Scientist: The starting design is a 94-residue minibinder against a JAB domain-containing protein from Bacteroidota.

Target: MQLKLDQYDILIHPEPLAILEKFTQNKPKLPEAGGVILGKIIDGQINITKLSVPTPLDRCSRTNFERHKTSAQIILDYEFYNSNGQTVYLGEWHTHPEPFPTPSGTDLKMIDSQFRNNDLRTDFLLLVIKGTSGMYLRMVNNKGFRELRLTL

Starting binder: MRREDFLRLVDGAEDEEDDEFARRFRERFGEVDDEVAKEILRRFIERYREEDDEEERERIFFSLYENFLKLLVFLGLVDEEADRLLREAREVFR

Structure prediction before any mutation:
Amino acid sequence: MQLKLDQYDILIHPEPLAILEKFTQNKPKLPEAGGVILGKIIDGQINITKLSVPTPLDRCSRTNFERHKTSAQIILDYEFYNSNGQTVYLGEWHTHPEPFPTPSGTDLKMIDSQFRNNDLRTDFLLLVIKGTSGMYLRMVNNKGFRELRLTL
Amino acid sequence: MRREDFLRLVDGAEDEEDDEFARRFRERFGEVDDEVAKEILRRFIERYREEDDEEERERIFFSLYENFLKLLVFLGLVDEEADRLLREAREVFR
């Protein structure tokens, strides 16, 4: 899936898209799912190549997802080392039970905190929220934020 | 997700390149994360054993396979408890 957000070209690879679909809250009792976004920056294009998936150590409910920090760091370190430093942390993803998702205040505080408090290899972070019929994408950087809403 | 793919990954872990990768990874990260990785595997096994719903059992296996199994296989090369847990997982997820 090819997207444009401000000056950035974003390519979401097939495997990440399949994960977003697999964890969509399309049944009444499914909890929120989520994880980290990983990928590569090639010639200024952002390539989303992998999503982590929920672990048993994560905390989740119908309307909340909180990833386990240590298990997420294991995945980030593994992918970074295995790619000779090419695959990096790009942001966070999770699901919402509504068709067309809007980030909560908690979601916005979370991504802003990750952008400020981590030693990033990028000058931005992404927030991806998958609803049942659409997707929300947000980029946070030094100049503020940009957002995009998609019907799927 | 196929159980045969799980077995192929476990069998392929004897590759010399995989052994060298595991050694280098452990030099960087292994001491901090071994107990968390093993706890993840224990909990996946427990959840799978306790789950009766076929679709949810497939999601549990998918979650283990997609993000952690390659790491856990490498841990099994150098950690006897991790290797024992992988053998248990092999039986549970058949």
């Amino acid at each position: 899936m090819q997207l444009k957000l401000d000056q950035y070209d974003i390519l979401i690879h097939p495997e990440p898209l399949a994960i977003l679909e697999k964890f969509t809250q399309n049944k009444p009792k499914l909890p929120e799912a989520g994880g980290v976004i990983l990928g590569k920056i090639i010639d200024g294009q952002i390539n989303i190549t992998k999503l982590s998936v929920p672990t048993p150590l994560d905390r989740c409910s119908r309307t909340n997802f909180e990833r386990h920090k240590t298990s997420a760091q294991i995945i980030l370190d593994y992918e970074f080392y295995n790619s000779n430093g090419q695959t990096v942390y790009l942001g966070e993803w999770h699901t919402h039970p509504e068709p067309f998702p809007t980030p909560s205040g908690t979601d916005l505080k979370m991504i802003d905190s990750q952008f400020r408090n981590n030693d990033l290899r990028t000058d931005f972070l992404l927030l991806v929220i998958k609803g049942t019929s659409g997707m929300y994408l947000r980029m946070v950087n030094n100049k503020g934020f940009r957002e995009l809403r998609l019907t799927l | 997700m196929r159980r045969e793919d799980f077995l192929r990954l476990v069998d392929g872990a004897e590759d010399e390149e995989d052994d060298e990768f595991a050694r280098r990874f452990r030099e960087r990260f292994g001491e901090v994360d071994d107990e968390v990785a093993k706890e993840i595997l224990r909990r996946f096994i427990e959840r799978y054993r306790e789950e009766d719903d076929e679709e949810e059992r497939e999601r549990i296996f998918f979650s283990l396979y997609e993000n952690f199994l390659k790491l856990l296989v490498f841990l099994g090369l150098v950690d006897e408890e991790a290797d024992r847990l992988l053998r248990e997982a092999r039986e549970v997820f058949r």

How does it sit?

Colleague: Every structure and outcome here is computed, with no binding measurements behind it. The binder's second helix lays F21, F25 and F29 against target D77, Y78 and Y81, then runs past T70 and I74 to the P56–L57 loop. Its third helix meets target I19, K22 and F23 through F62, with later residues reaching V53, I75 and Y78.

Scientist: The first trial is E55->R/F62->M. Binder E55 has no stable contact, while F62 rests on target I19, K22 and F23. What happens?

Colleague: The modelled interaction gets weaker, so the starting design stays. The binder has no reliable placement, leaving no new contacts to read. Losing the aromatic ring may matter, but so may the charge reversal.

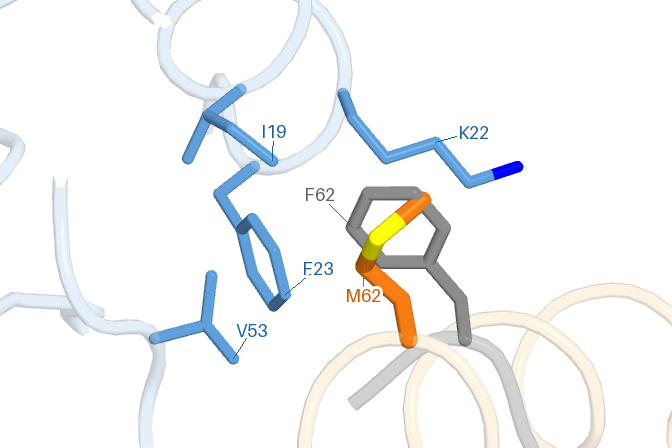
F62->M beside target I19, K22, F23 and V53, with the old side chain gray, the new one orange and target residues blue. Here and below, any dashes link polar atoms that lie close in one sampled model; the text follows the consensus of the predictions, so the two can differ.

Scientist: What about L69->S, in the third helix? That leucine makes no lasting contact with the target.

Colleague: It is predicted to be beneficial and becomes the running best. Serine makes none either, and binder F29 loses touch with target D77, so the contacts don't explain the gain.

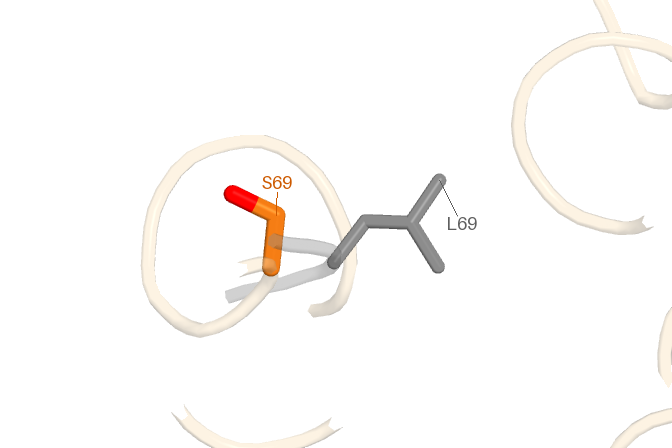
L69->S, with no target residue near enough to draw.

Scientist: Next is I40->Y/S63->M. Binder I40 touches target L57, and S63 hydrogen-bonds to the backbone of target P54.

Colleague: The pair is predicted to be deleterious. Y40 shifts to target T55 and P56, while M63 meets F23, V53 and P54 without the hydrogen bond. That lost bond or the added bulk could be responsible.

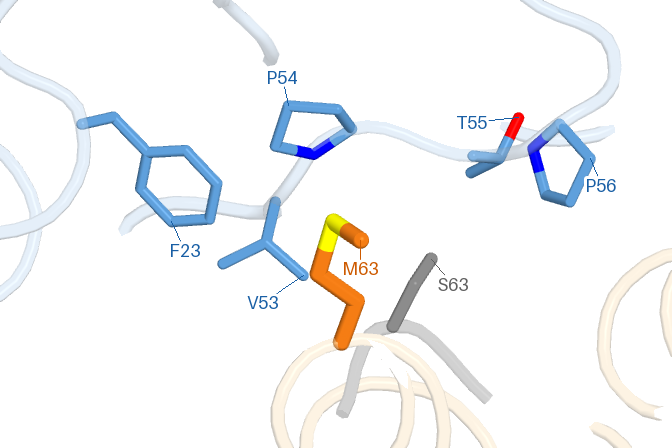
S63->M with target F23, V53, P54, T55 and P56.

Scientist: And F44->N/F62->R? Binder F44 lies against target T55 and P56, and F62 against I19, K22, F23 and V53.

Colleague: The modelled interaction gets much weaker, and the binder's position becomes uncertain. Both substitutions put polar groups on largely nonpolar surfaces, and arginine might also repel target K22, though their effects can't be separated.

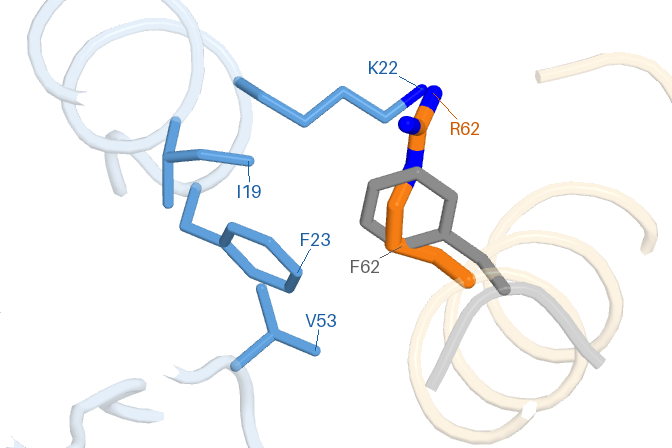
F62->R with target I19, K22, F23 and V53.

Scientist: Binder D33, in the second helix, has no consistent partner on the target. How does D33->Y fare?

Colleague: It strengthens the modelled interaction and is carried forward. Y33 rests on target I74 and D77 and hydrogen-bonds to D77, while binder F29 regains its D77 contact. Tyrosine probably suits this spot because it can cover a nonpolar side chain and donate a hydrogen bond to a neighboring acid.

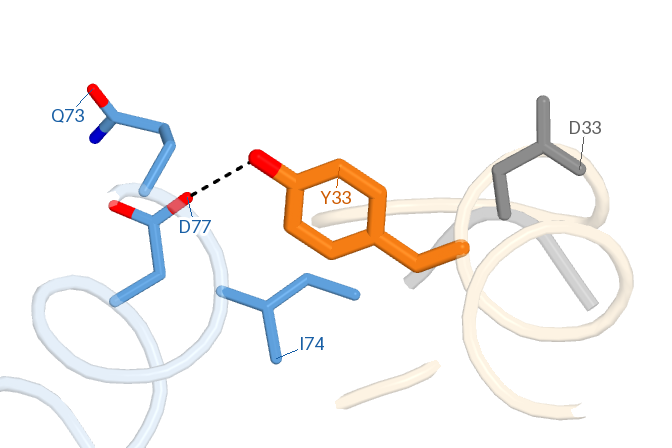
D33->Y with target Q73, I74 and D77.

Scientist: Then Y33->V replaces the residue touching target I74 and bonding to D77.

Colleague: That is predicted to be deleterious, so tyrosine stays. Valine keeps I74 but loses D77, and binder R47 loses its hydrogen bond to the target P56 backbone. A small nonpolar side chain apparently does only part of the job.

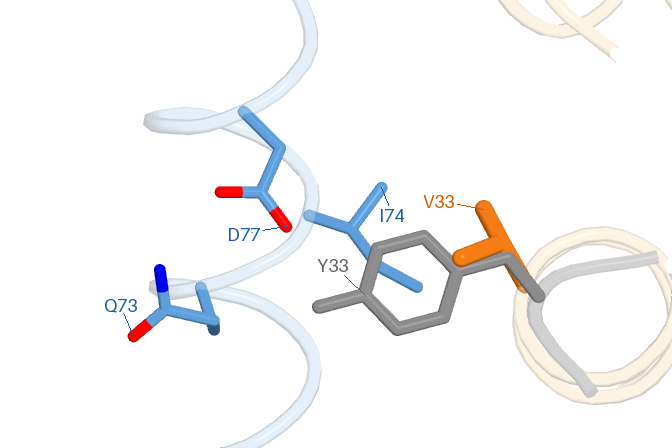
Y33->V with target Q73, I74 and D77.

Scientist: What of F61->L/K70->Y? Binder F61 has no persistent target contact, and K70 leans on target Y78.

Colleague: The modelled interaction gets stronger, and both join the running best. L61 stays clear of the target, Y70 contacts I74 as well as Y78, and binder F44 picks up target L57. A ring plausibly covers this hydrophobic surface better than lysine, although L61 could contribute indirectly.

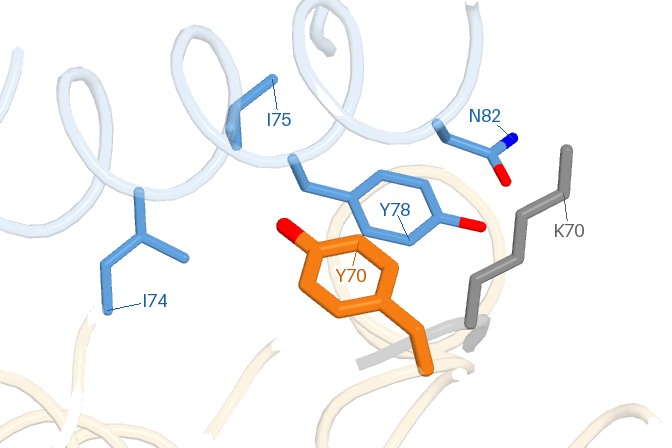
K70->Y with target I74, I75, Y78 and N82.

Scientist: Now F62->I alone, where the phenylalanine meets target I19, K22, F23 and V53.

Colleague: The prediction is strongly deleterious. Isoleucine only grazes K22 and V53, leaving I19 and F23 behind. Being hydrophobic seems insufficient here: the patch probably needs the ring's reach and flat face, which also fits the earlier methionine and arginine trials.

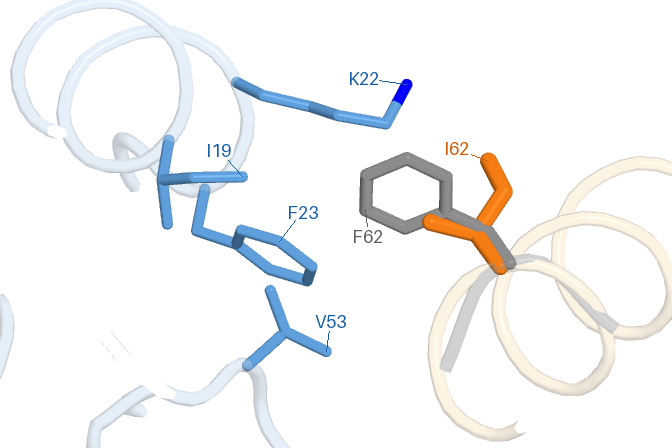
F62->I with target I19, K22, F23 and V53.

Scientist: Take V36->H/E66->K. Binder V36 touches target T70 and I74. E66 sits near the like-charged target E15 and has a backbone hydrogen bond with K50.

Colleague: Together they are predicted to be neutral, and the running best is unchanged. H36 keeps valine's partners. K66 contacts target V53 and forms a salt bridge with E15, but the K50 bond is gone. Gains and losses may cancel, or an exposed salt bridge may be worth little.

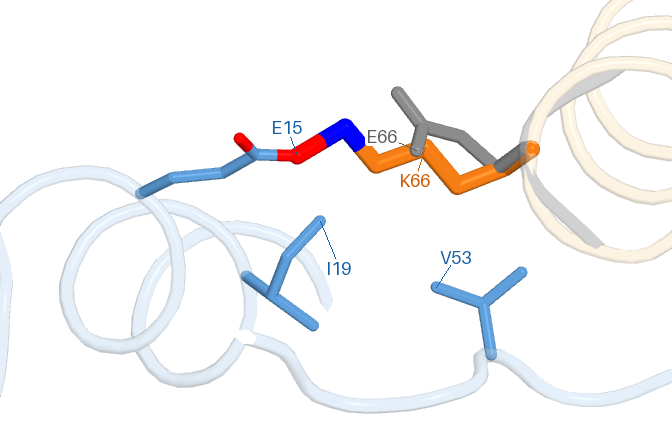
E66->K with target E15, I19 and V53.

Scientist: How about S63->K, at the serine bonded to the target P54 backbone?

Colleague: The modelled interaction weakens sharply. Lysine touches target F23, V53 and P54 but lacks the hydrogen bond, and binder F44, F62 and F68 lose target L57, V53 and S71, respectively. Taken with the methionine trial, this suggests a tight space suited to a small hydrogen-bond donor.

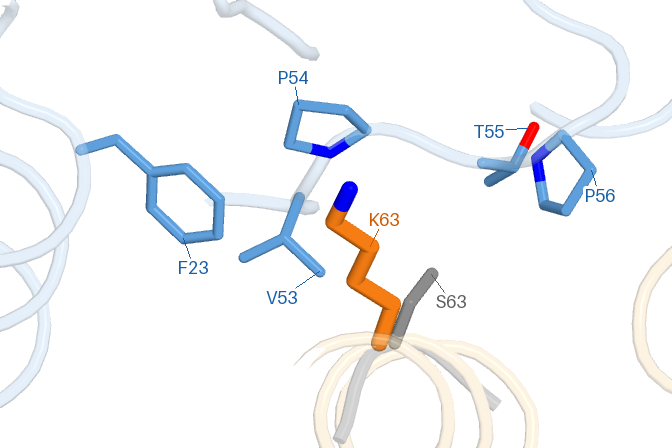
S63->K with target F23, V53, P54, T55 and P56.

Scientist: Next comes Y33->K/I40->L. Binder Y33 touches target I74 and bonds to D77, while I40 meets L57 and S71.

Colleague: This is predicted to be highly deleterious. K33 forms a salt bridge with D77 but gives up I74. L40 keeps isoleucine's partners, though binder F44 loses target L57 and binder F21 loses N82. Charge pairing may be a poor replacement for the ring, but leucine's different shape could also cost something.

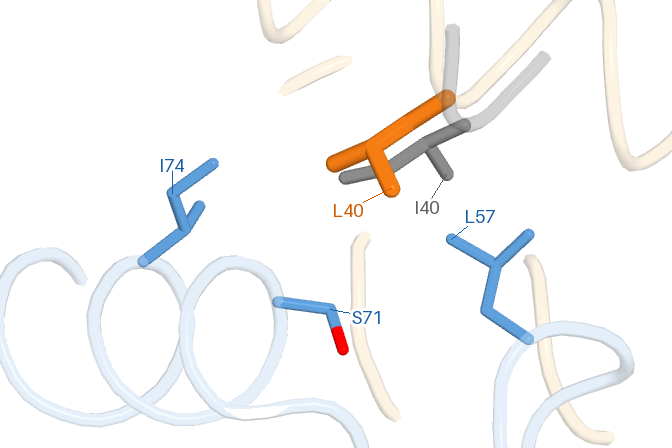
I40->L with target L57, S71 and I74.

Scientist: And F25->M/R47->Q? Binder F25 lies against target Y78 and Y81, and R47 against P56.

Colleague: Here the modelled interaction gets weaker. M25 retains only Y78, Q47 still touches P56, and binder F21 loses target N82. Reduced aromatic contact is a plausible cause, without excluding the loss of arginine.

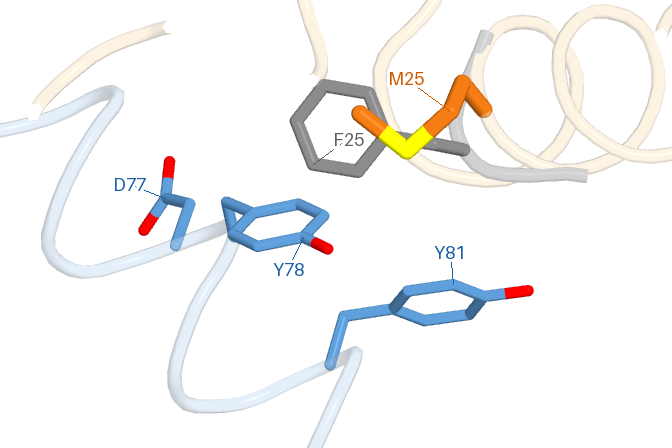
F25->M with target D77, Y78 and Y81.

Scientist: Then F25->Y/Y70->K. Binder F25 again starts on target Y78 and Y81, and Y70 on I74 and Y78.

Colleague: The combination is predicted to be deleterious. Y25 keeps both partners, and it and binder R24 gain backbone hydrogen bonds with target Y81. However, K70 and binder L71 both lose target I74. That fits a preference for tyrosine at 70, although neither trial changes that position alone.

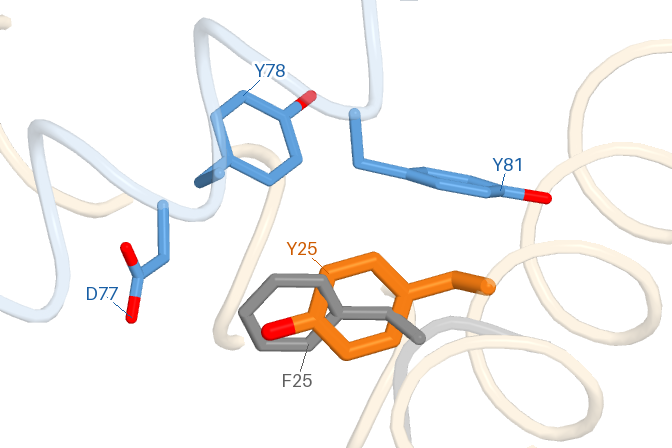
F25->Y with target D77, Y78 and Y81.

Scientist: What happens with F29->Y/N67->F? Binder F29 contacts target D77 and Y81. N67 touches V53 and I75 and hydrogen-bonds to the V53 backbone.

Colleague: The result is a weaker modelled interaction. Y29 keeps the same partners, while F67 loses the bond and adds target T55. Amid other shifts, binder I40 loses target S71, and F44 loses T55 and L57. The bulky ring may displace its neighbors, though the new hydroxyl at 29 could also matter.

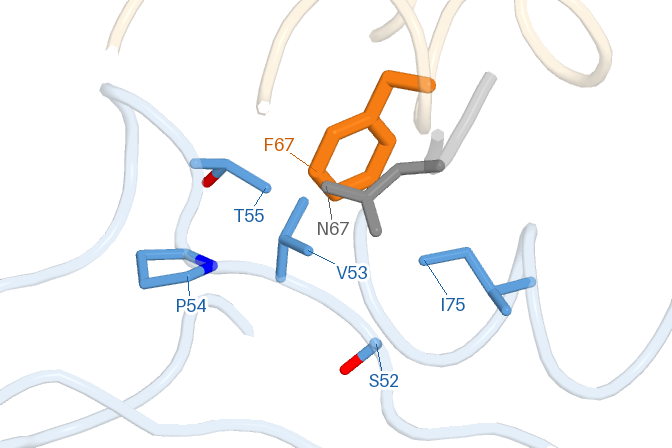
N67->F with target S52, V53, P54, T55 and I75.

Scientist: Y33->D restores the original residue in place of the tyrosine on target I74 and D77. How does that compare?

Colleague: It is predicted to be deleterious. Aspartate finds no stable partner, and binder F21 loses target Y78, Y81 and N82. A short acid seems ill-suited to covering I74 and may repel D77.

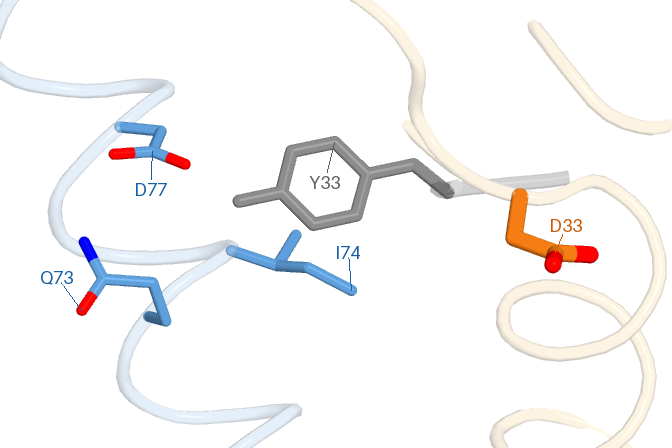
Y33->D with target Q73, I74 and D77.

Scientist: And R24->W/N67->I? Binder R24 only brushes target Y81, while N67 has its V53 backbone bond and contacts with V53 and I75.

Colleague: The modelled interaction gets stronger, and both substitutions are kept. W24 settles against target Y81, and I67 contacts only I75. Binder Y33 adds target T70 and Q73, though some contacts elsewhere disappear. Either the aromatic pairing or a compact hydrophobic residue beside I75 could explain the gain. Asparagine's hydrogen bond appears dispensable in this combination.

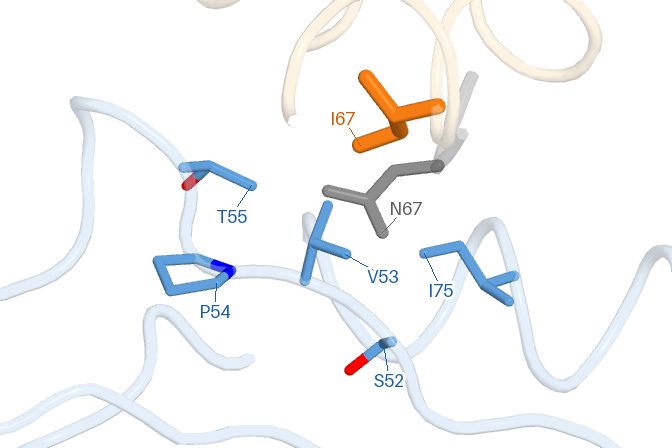
N67->I with target S52, V53, P54, T55 and I75.

Scientist: Which design is best overall?

Colleague: That last one, carrying R24->W/D33->Y/F61->L/N67->I/L69->S/K70->Y. Its interface is confidently modelled, and its predicted interaction is much stronger than the starting design's.

Final binder: MRREDFLRLVDGAEDEEDDEFARWFRERFGEVYDEVAKEILRRFIERYREEDDEEERERILFSLYEIFSYLLVFLGLVDEEADRLLREAREVFR

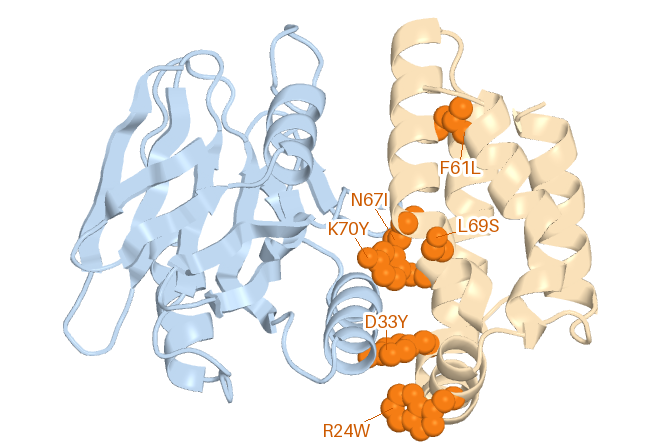
The final complex, with the target pale blue, the binder pale orange and side chains that differ from the start as orange spheres.

Scientist: So what does this target want from a binder?

Colleague: The predictions favor aromatic cover along the target helix bearing I74, D77, Y78 and Y81. Binder F21, W24, F25, F29, Y33 and Y70 supply it, with Y33 hydrogen-bonding to target D77 and Y70, in the final model, to E79. Binder I40, R43, F44 and R47 hold the target's P56–L57 loop.

The clearest preferences on the binder are tyrosine at 33, phenylalanine at 62 against target I19, K22 and F23, and small, polar serine at 63. Support for W24, I67 and Y70 comes only from paired substitutions, and the benefit of S69 is unexplained. The predictions argue against shrinking the rings at 33 or 62, putting long side chains at 63, or counting on a new salt bridge to make up for lost nonpolar contact.